Designing a minibinder against a Paenibacillus phage portal protein

The surface in question is a stretch of beta sheet and its neighbouring loops on a phage portal protein from Paenibacillus, with a mixture of aromatic, polar and charged side chains. The binder is a helical miniprotein of 65 residues. All structures and effects on binding described here are predictions, and they may be mistaken.

The target, which may be a single domain of the protein: MKLYPASIGVVNVEEIKQGIAKRLKELFPAASVYTEQVEQGFTKPAFFVRQTEGAQKHVMNRRYIRTGTFDIAYFPVPGSSQLIRDCETVRDTLYERLELIPWEGHTYRSSGMRYTLADNVLHFYVSFEVHVMRPKEAVPTMRNLVQEEHIRHD

The starting binder: DDDVEEALERMRGMSPADRRRYAERRLRRARRRGDSPQTLSLYSYLVSMYADKEARERRRRRRRR

The starting binder cannot be placed on the target with confidence. It serves as the first running best, and each mutant is made from, and compared with, the running best of the moment.

The first mutant has R to F at position 12, in a binder loop, and Q to I at position 38, in the third helix. It is predicted to diminish binding. Both mutations trade a polar side chain for a hydrophobic one, but the binder has no reliable placement before or after, so there are no contacts to explain the decline.

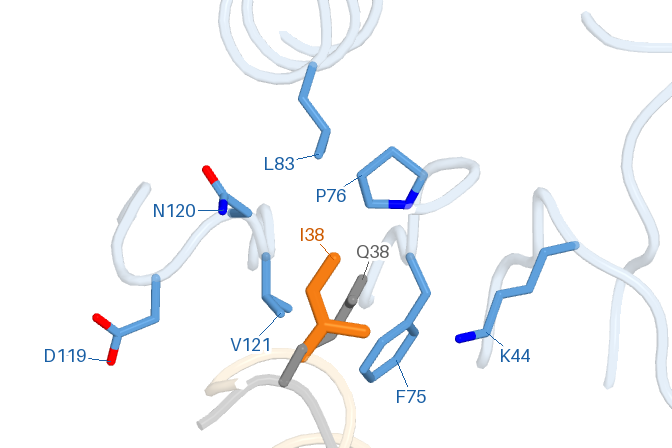
Q to I at binder position 38, with the old side chain in gray, the new one in orange and target residues, including K44, F75, N120 and V121, in blue. Only one of the repeated predictions is pictured each time, with dashes for its possible hydrogen bonds; the discussion ignores those that don't recur across predictions.

Next come L to N at position 42 and Y to F at position 50, both in the third helix, and the pair is predicted to be damaging. One makes a hydrophobic position polar and the other removes a ring hydroxyl. The binder's position remains uncertain, which leaves the cause open.

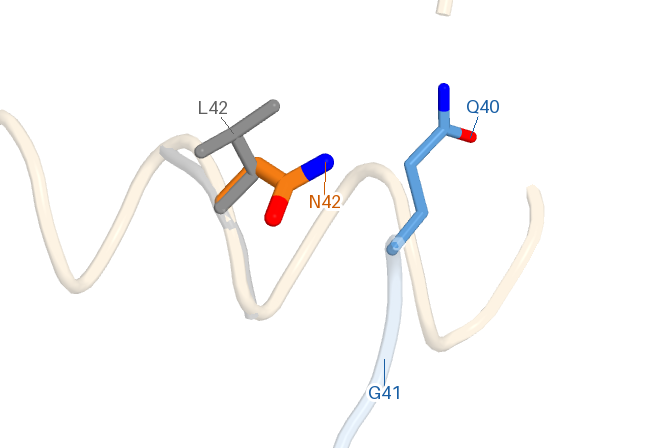
L to N at binder position 42 near target Q40 and G41, with the old binder laid onto the new pose.

Changing Y to E at position 45 and M to F at position 49, again in the third helix, is predicted to diminish binding. A ring gives way to an acid, and a new ring appears one turn along. This model is also too uncertain to interpret, and the starting sequence stays the running best.

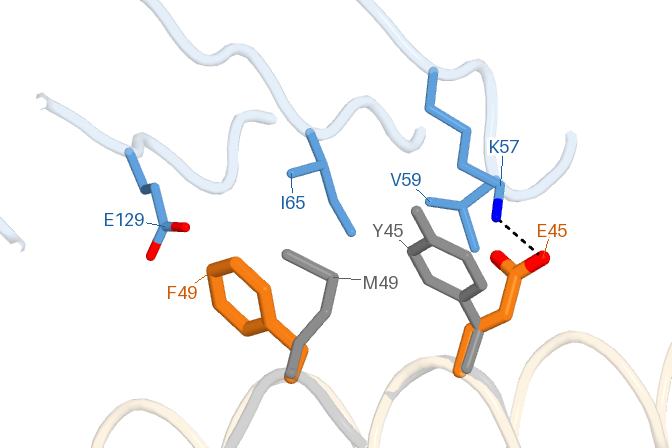
Y to E at binder position 45 and M to F at position 49 near target K57, V59, I65 and E129, with the old binder laid onto the new pose.

A single mutation in the first helix, L to F at position 8, is predicted to boost binding greatly. The binder now adopts a well-defined position, with its F8 nestled against target Y34, F42 and F48. Leucine is already hydrophobic, so the gain probably comes from size and shape: a broad, flat ring can reach across an aromatic cluster that a shorter, branched side chain covers poorly. This mutant becomes the running best, and F8 is carried forward.

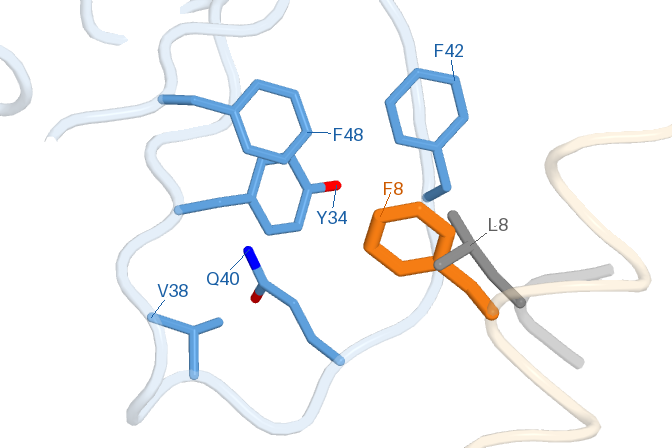
L to F at binder position 8, with target Y34, V38, Q40, F42 and F48.

In the second helix, R to Q at position 19 is predicted to be very damaging. Binder R19 forms a salt bridge with target E39, whereas the neutral glutamine finds no lasting partner. The effects spread, too. Binder F8 loses target Y34 and picks up V38, while binder Y50 loses its packing against target E36 and binder K53 its hydrogen bond to that residue's backbone. The salt bridge may therefore help hold the binder in register.

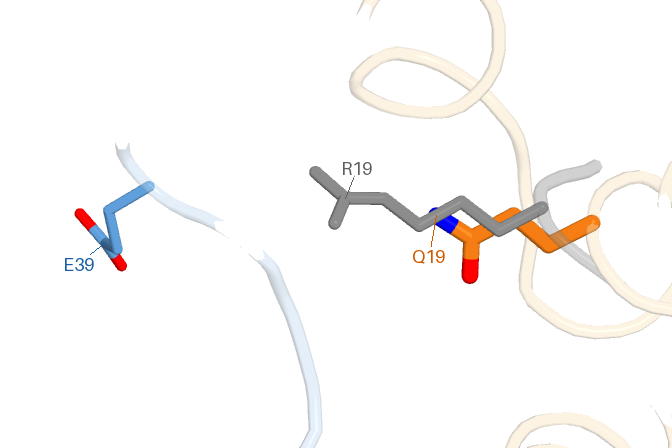
R to Q at binder position 19, with target E39.

Combining F to H at position 8 with Y to D at position 45 is predicted to diminish binding sharply, and the binder no longer settles in a definite place. In the running best, binder Y45 lies against target F48, R50, D71, A73 and H123, and hydrogen bonds to the backbone of F48, R50 and D71. Aspartate is presumably too short and too charged to do that job, while histidine offers the aromatic cluster a smaller, more polar ring. Either mutation could account for the loss.

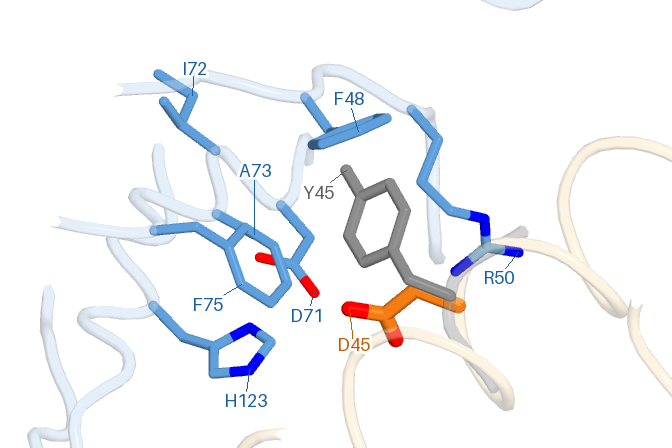
Y to D at binder position 45, laid onto the earlier design's pose, with target residues including F48, R50, D71, A73 and H123.

With R to G at position 19 and D to S at position 52, in the third helix, the result is predicted to be strongly damaging. The binder gives up its salt bridges to target E39 and R50, and neither new residue keeps a steady contact. Binder Y50 and K53 let go of target E36, binder M49 and Y50 now touch target Q37, and binder F8 gains target V38. This suggests that the interface slips without its charge pairs, although glycine may also weaken the second helix.

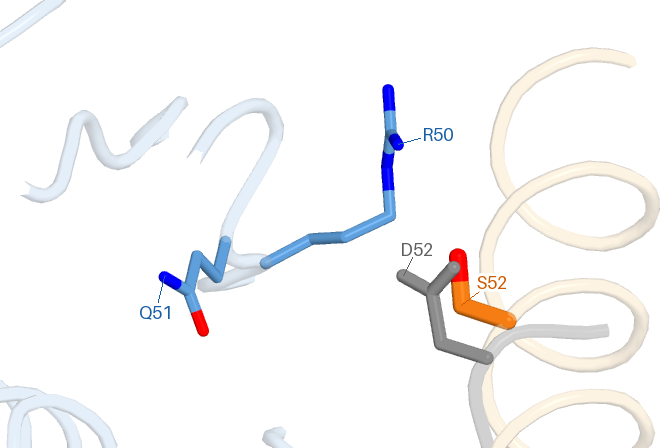
D to S at binder position 52, with target R50 and Q51.

The mutant carrying Y to D at position 50 and D to R at position 52 is predicted to diminish binding severely. Beforehand, binder Y50 rests on target E36 and binder D52 pairs with target R50. Afterwards there is no trustworthy placement. In the old arrangement, the mutations would put an acid near a glutamate and an arginine near an arginine, so repulsion is a plausible cause at either site.

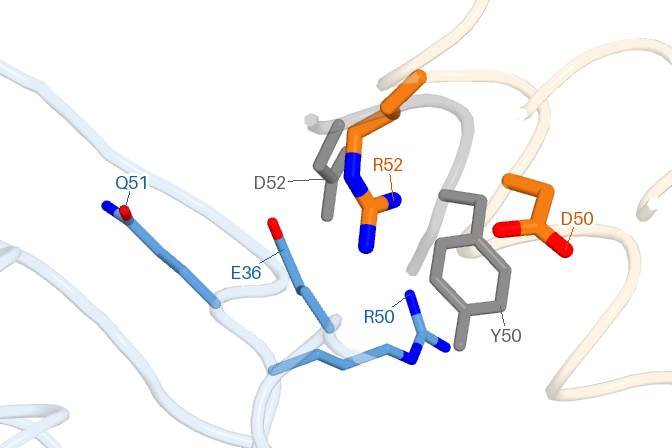
Y to D at binder position 50 and D to R at position 52, with target E36, R50 and Q51.

F to M at position 8 together with L to V at position 42 is predicted to be highly damaging. Binder L42 normally sits against target F42, F48 and F75, sharing part of the aromatic patch with binder F8, and the mutant loses any well-defined position. Both replacements are hydrophobic, so greasiness alone seems insufficient. Methionine lacks the flat ring, and valine is shorter than leucine and less suited to a helix, but their effects cannot be separated here.

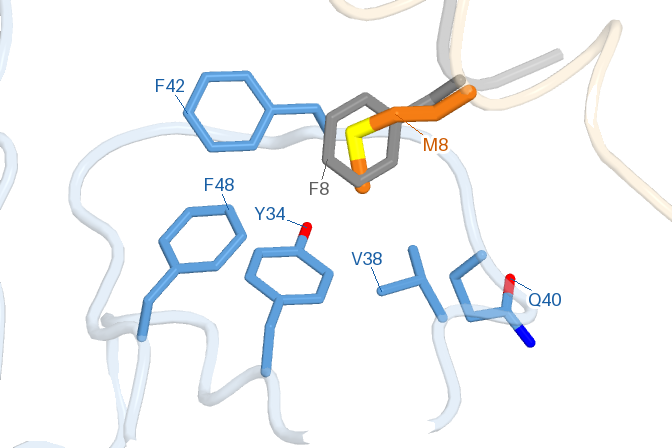
F to M at binder position 8, with target Y34, V38, Q40, F42 and F48.

In the third helix, S to E at position 48 is predicted to be tolerated, leaving binding about the same. Serine and glutamate both lie against target R50. An acid might be expected to pair with that arginine, but no new salt bridge appears, and binder K53 loses its hydrogen bond to the backbone of target E36. The running best keeps its serine.

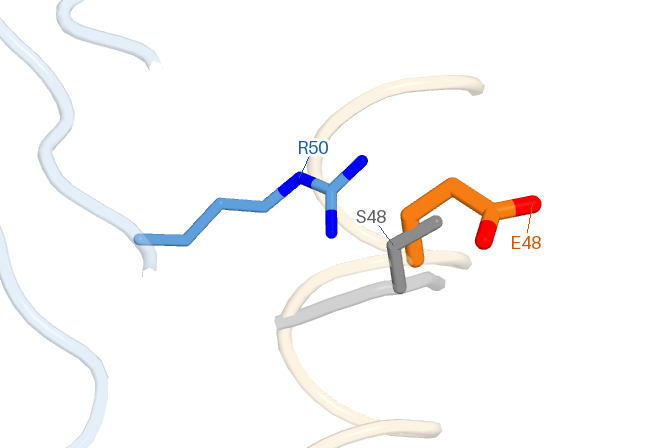
S to E at binder position 48, with target R50.

Changing D to T at position 2, in the first helix, and P to A at position 37, early in the third, is predicted to be advantageous. Position 2 makes no lasting contact with the target in either form, and alanine at 37 touches target D119 just as proline does. The contacts thus do not explain the gain. An effect on helix conformation or overall charge is possible, and neither mutation can be credited alone. Both join F8 in the new running best.

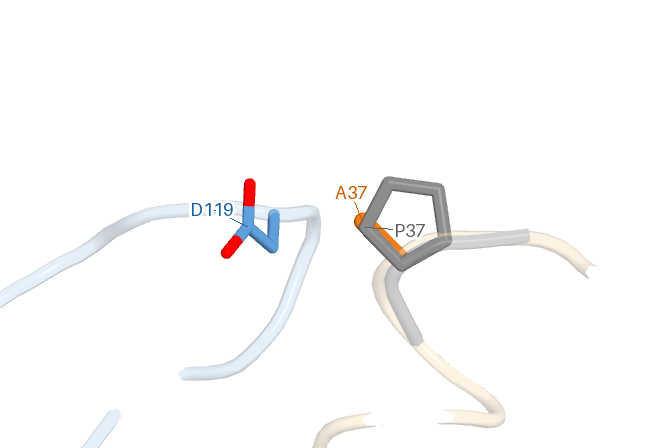
P to A at binder position 37, with target D119.

V to K at position 4, in the first helix, paired with L to F at position 42, is predicted to diminish binding greatly. The lysine still touches target F42, as the valine does, but brings a positive charge close to target K44. The binder's new phenylalanine meets the same partners as the leucine, target F42, F48 and F75. Charge repulsion, a ring too bulky for the space, or both could be responsible. Keeping the same neighbours does not guarantee an equally good fit.

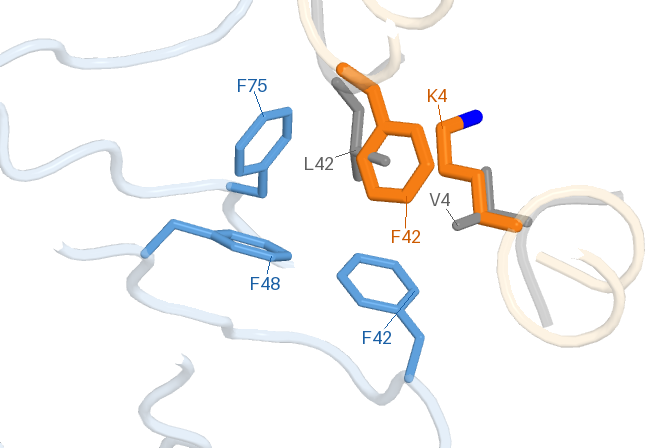
V to K at binder position 4 and L to F at position 42, with target F42, F48 and F75.

On its own, D to S at position 52 is predicted to be damaging. The salt bridge to target R50 disappears and serine puts nothing in its place, which supports a contribution from that charge pair. The decline is milder than when the same mutation accompanies glycine at position 19. That is consistent with both salt bridges mattering, though the two mutants come from slightly different parents.

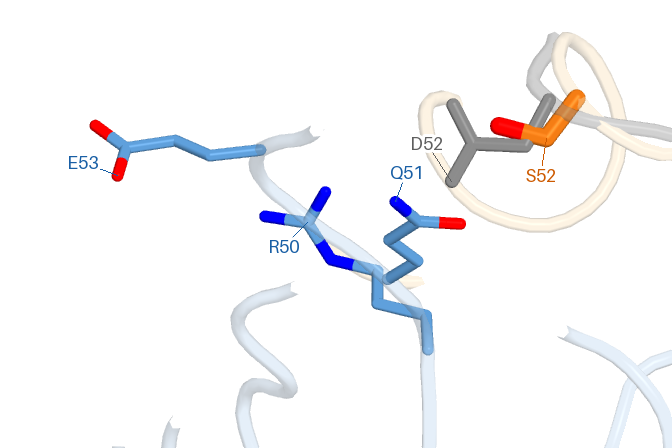
D to S at binder position 52, with target R50, Q51 and E53.

S to P at position 48 is predicted to diminish binding steeply. Proline still lies against target R50, so lost contact is not the explanation. Since the larger glutamate is tolerated here, the likely trouble is the backbone. Proline cannot donate a helical hydrogen bond, and it may distort the third helix between binder Y45 and D52.

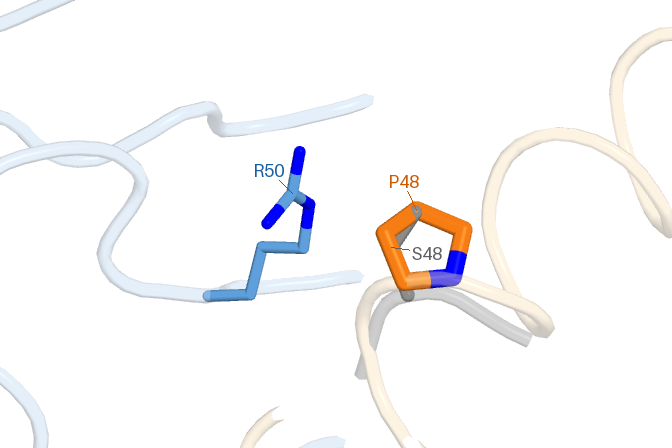
S to P at binder position 48, with target R50.

The combination of E to A at position 5, in the first helix, and L to N at position 46, in the third, is predicted to be severely damaging. In the running best, binder E5 leans on target F42 and binder L46 on target F48, but the mutant cannot be placed reliably. Alanine offers less packing surface, and asparagine would put a polar amide against an aromatic ring. Either could loosen the binder's hold on this patch.

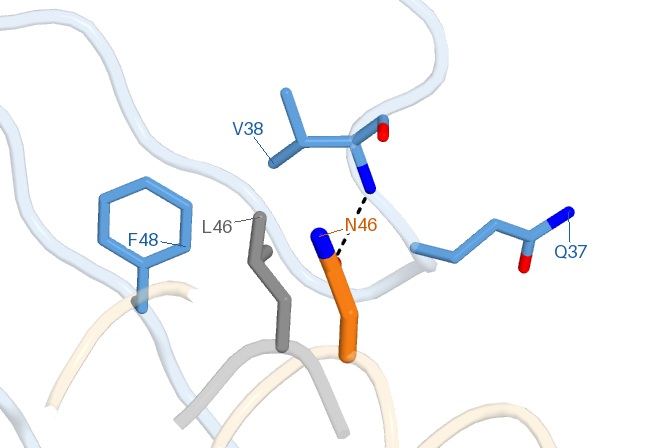
L to N at binder position 46, with target Q37, V38 and F48.

F to L at position 8, which restores the starting residue, and R to E at position 56, in the third helix, are together predicted to diminish binding strongly. Leucine touches target V38 and F42 but misses Y34 and F48, in keeping with the idea that this site needs the reach of phenylalanine. Binder R56, although near the positive target K17, forms a salt bridge with target E36, and glutamate turns that pairing into a meeting of like charges. Binder M49 also loses contact with target T35. Both mutations may contribute.

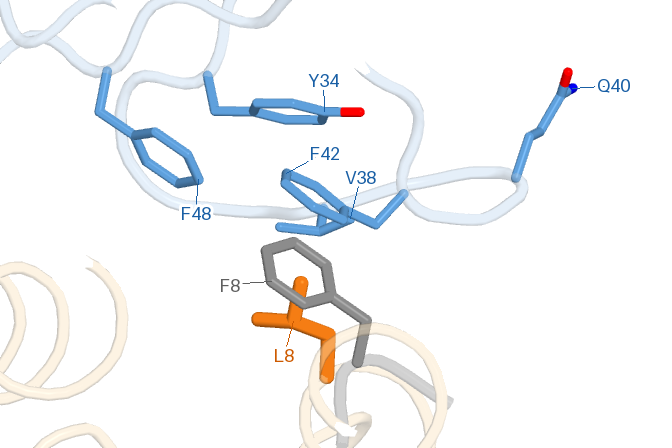
F to L at binder position 8, with target Y34, V38, Q40, F42 and F48.

R to Q at position 33, in the second helix, is predicted to be essentially neutral. Neither side chain engages the target steadily, which probably explains the contrast with the same substitution at position 19. The mutation is not carried forward.

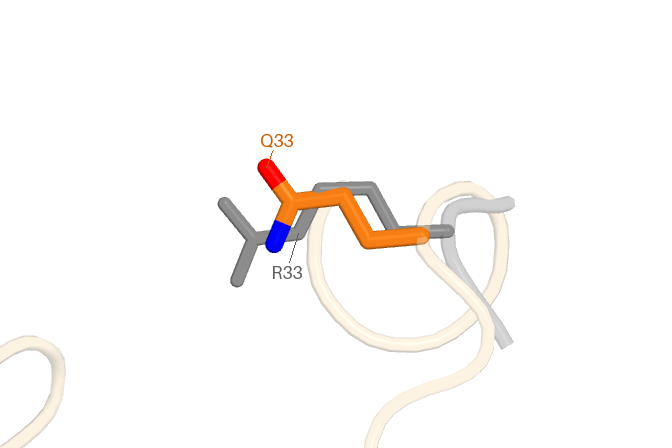
R to Q at binder position 33, with no target residue close enough to be drawn.

The overall best design carries D to T at position 2, L to F at position 8 and P to A at position 37. It is predicted to bind far better than the start, with a confidently modelled interface.

Its sequence: DTDVEEAFERMRGMSPADRRRYAERRLRRARRRGDSAQTLSLYSYLVSMYADKEARERRRRRRRR

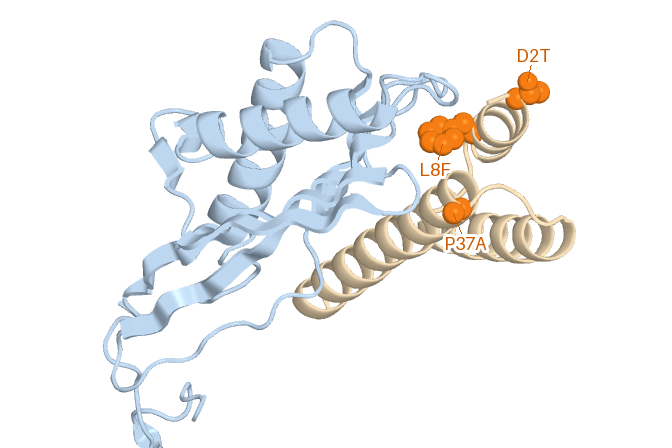
The whole final complex, with the target in pale blue, the binder in pale orange and the side chains that differ from the start as orange spheres.

What the predictions favor against this target is, above all, well-fitted hydrophobic cover for its Y34, F42, F48 and F75. Phenylalanine at binder position 8 has the clearest support, and binder V4, E5, L42, L46 and M49 complete the packing. Binder Y45 adds a ring that lies on the sheet and hydrogen bonds to its backbone, while binder Q38 hydrogen bonds to target K44 and the backbone of N120. These supporting positions are only ever mutated in pairs, so their individual preferences are less certain.

Around that core, the predictions favor complementary charges: arginine at binder position 19 for target E39, aspartate at 52 for target R50 and, on less direct evidence, arginine at 56 for target E36, which binder Y50 and K53 also touch. Binder position 33 accepts glutamine and position 48 accepts glutamate. The things to avoid are smaller or more polar side chains on the aromatic patch, probably extra bulk at binder position 42, broken salt bridges, like charges beside target E36, K44 or R50, and proline in the middle of the third helix.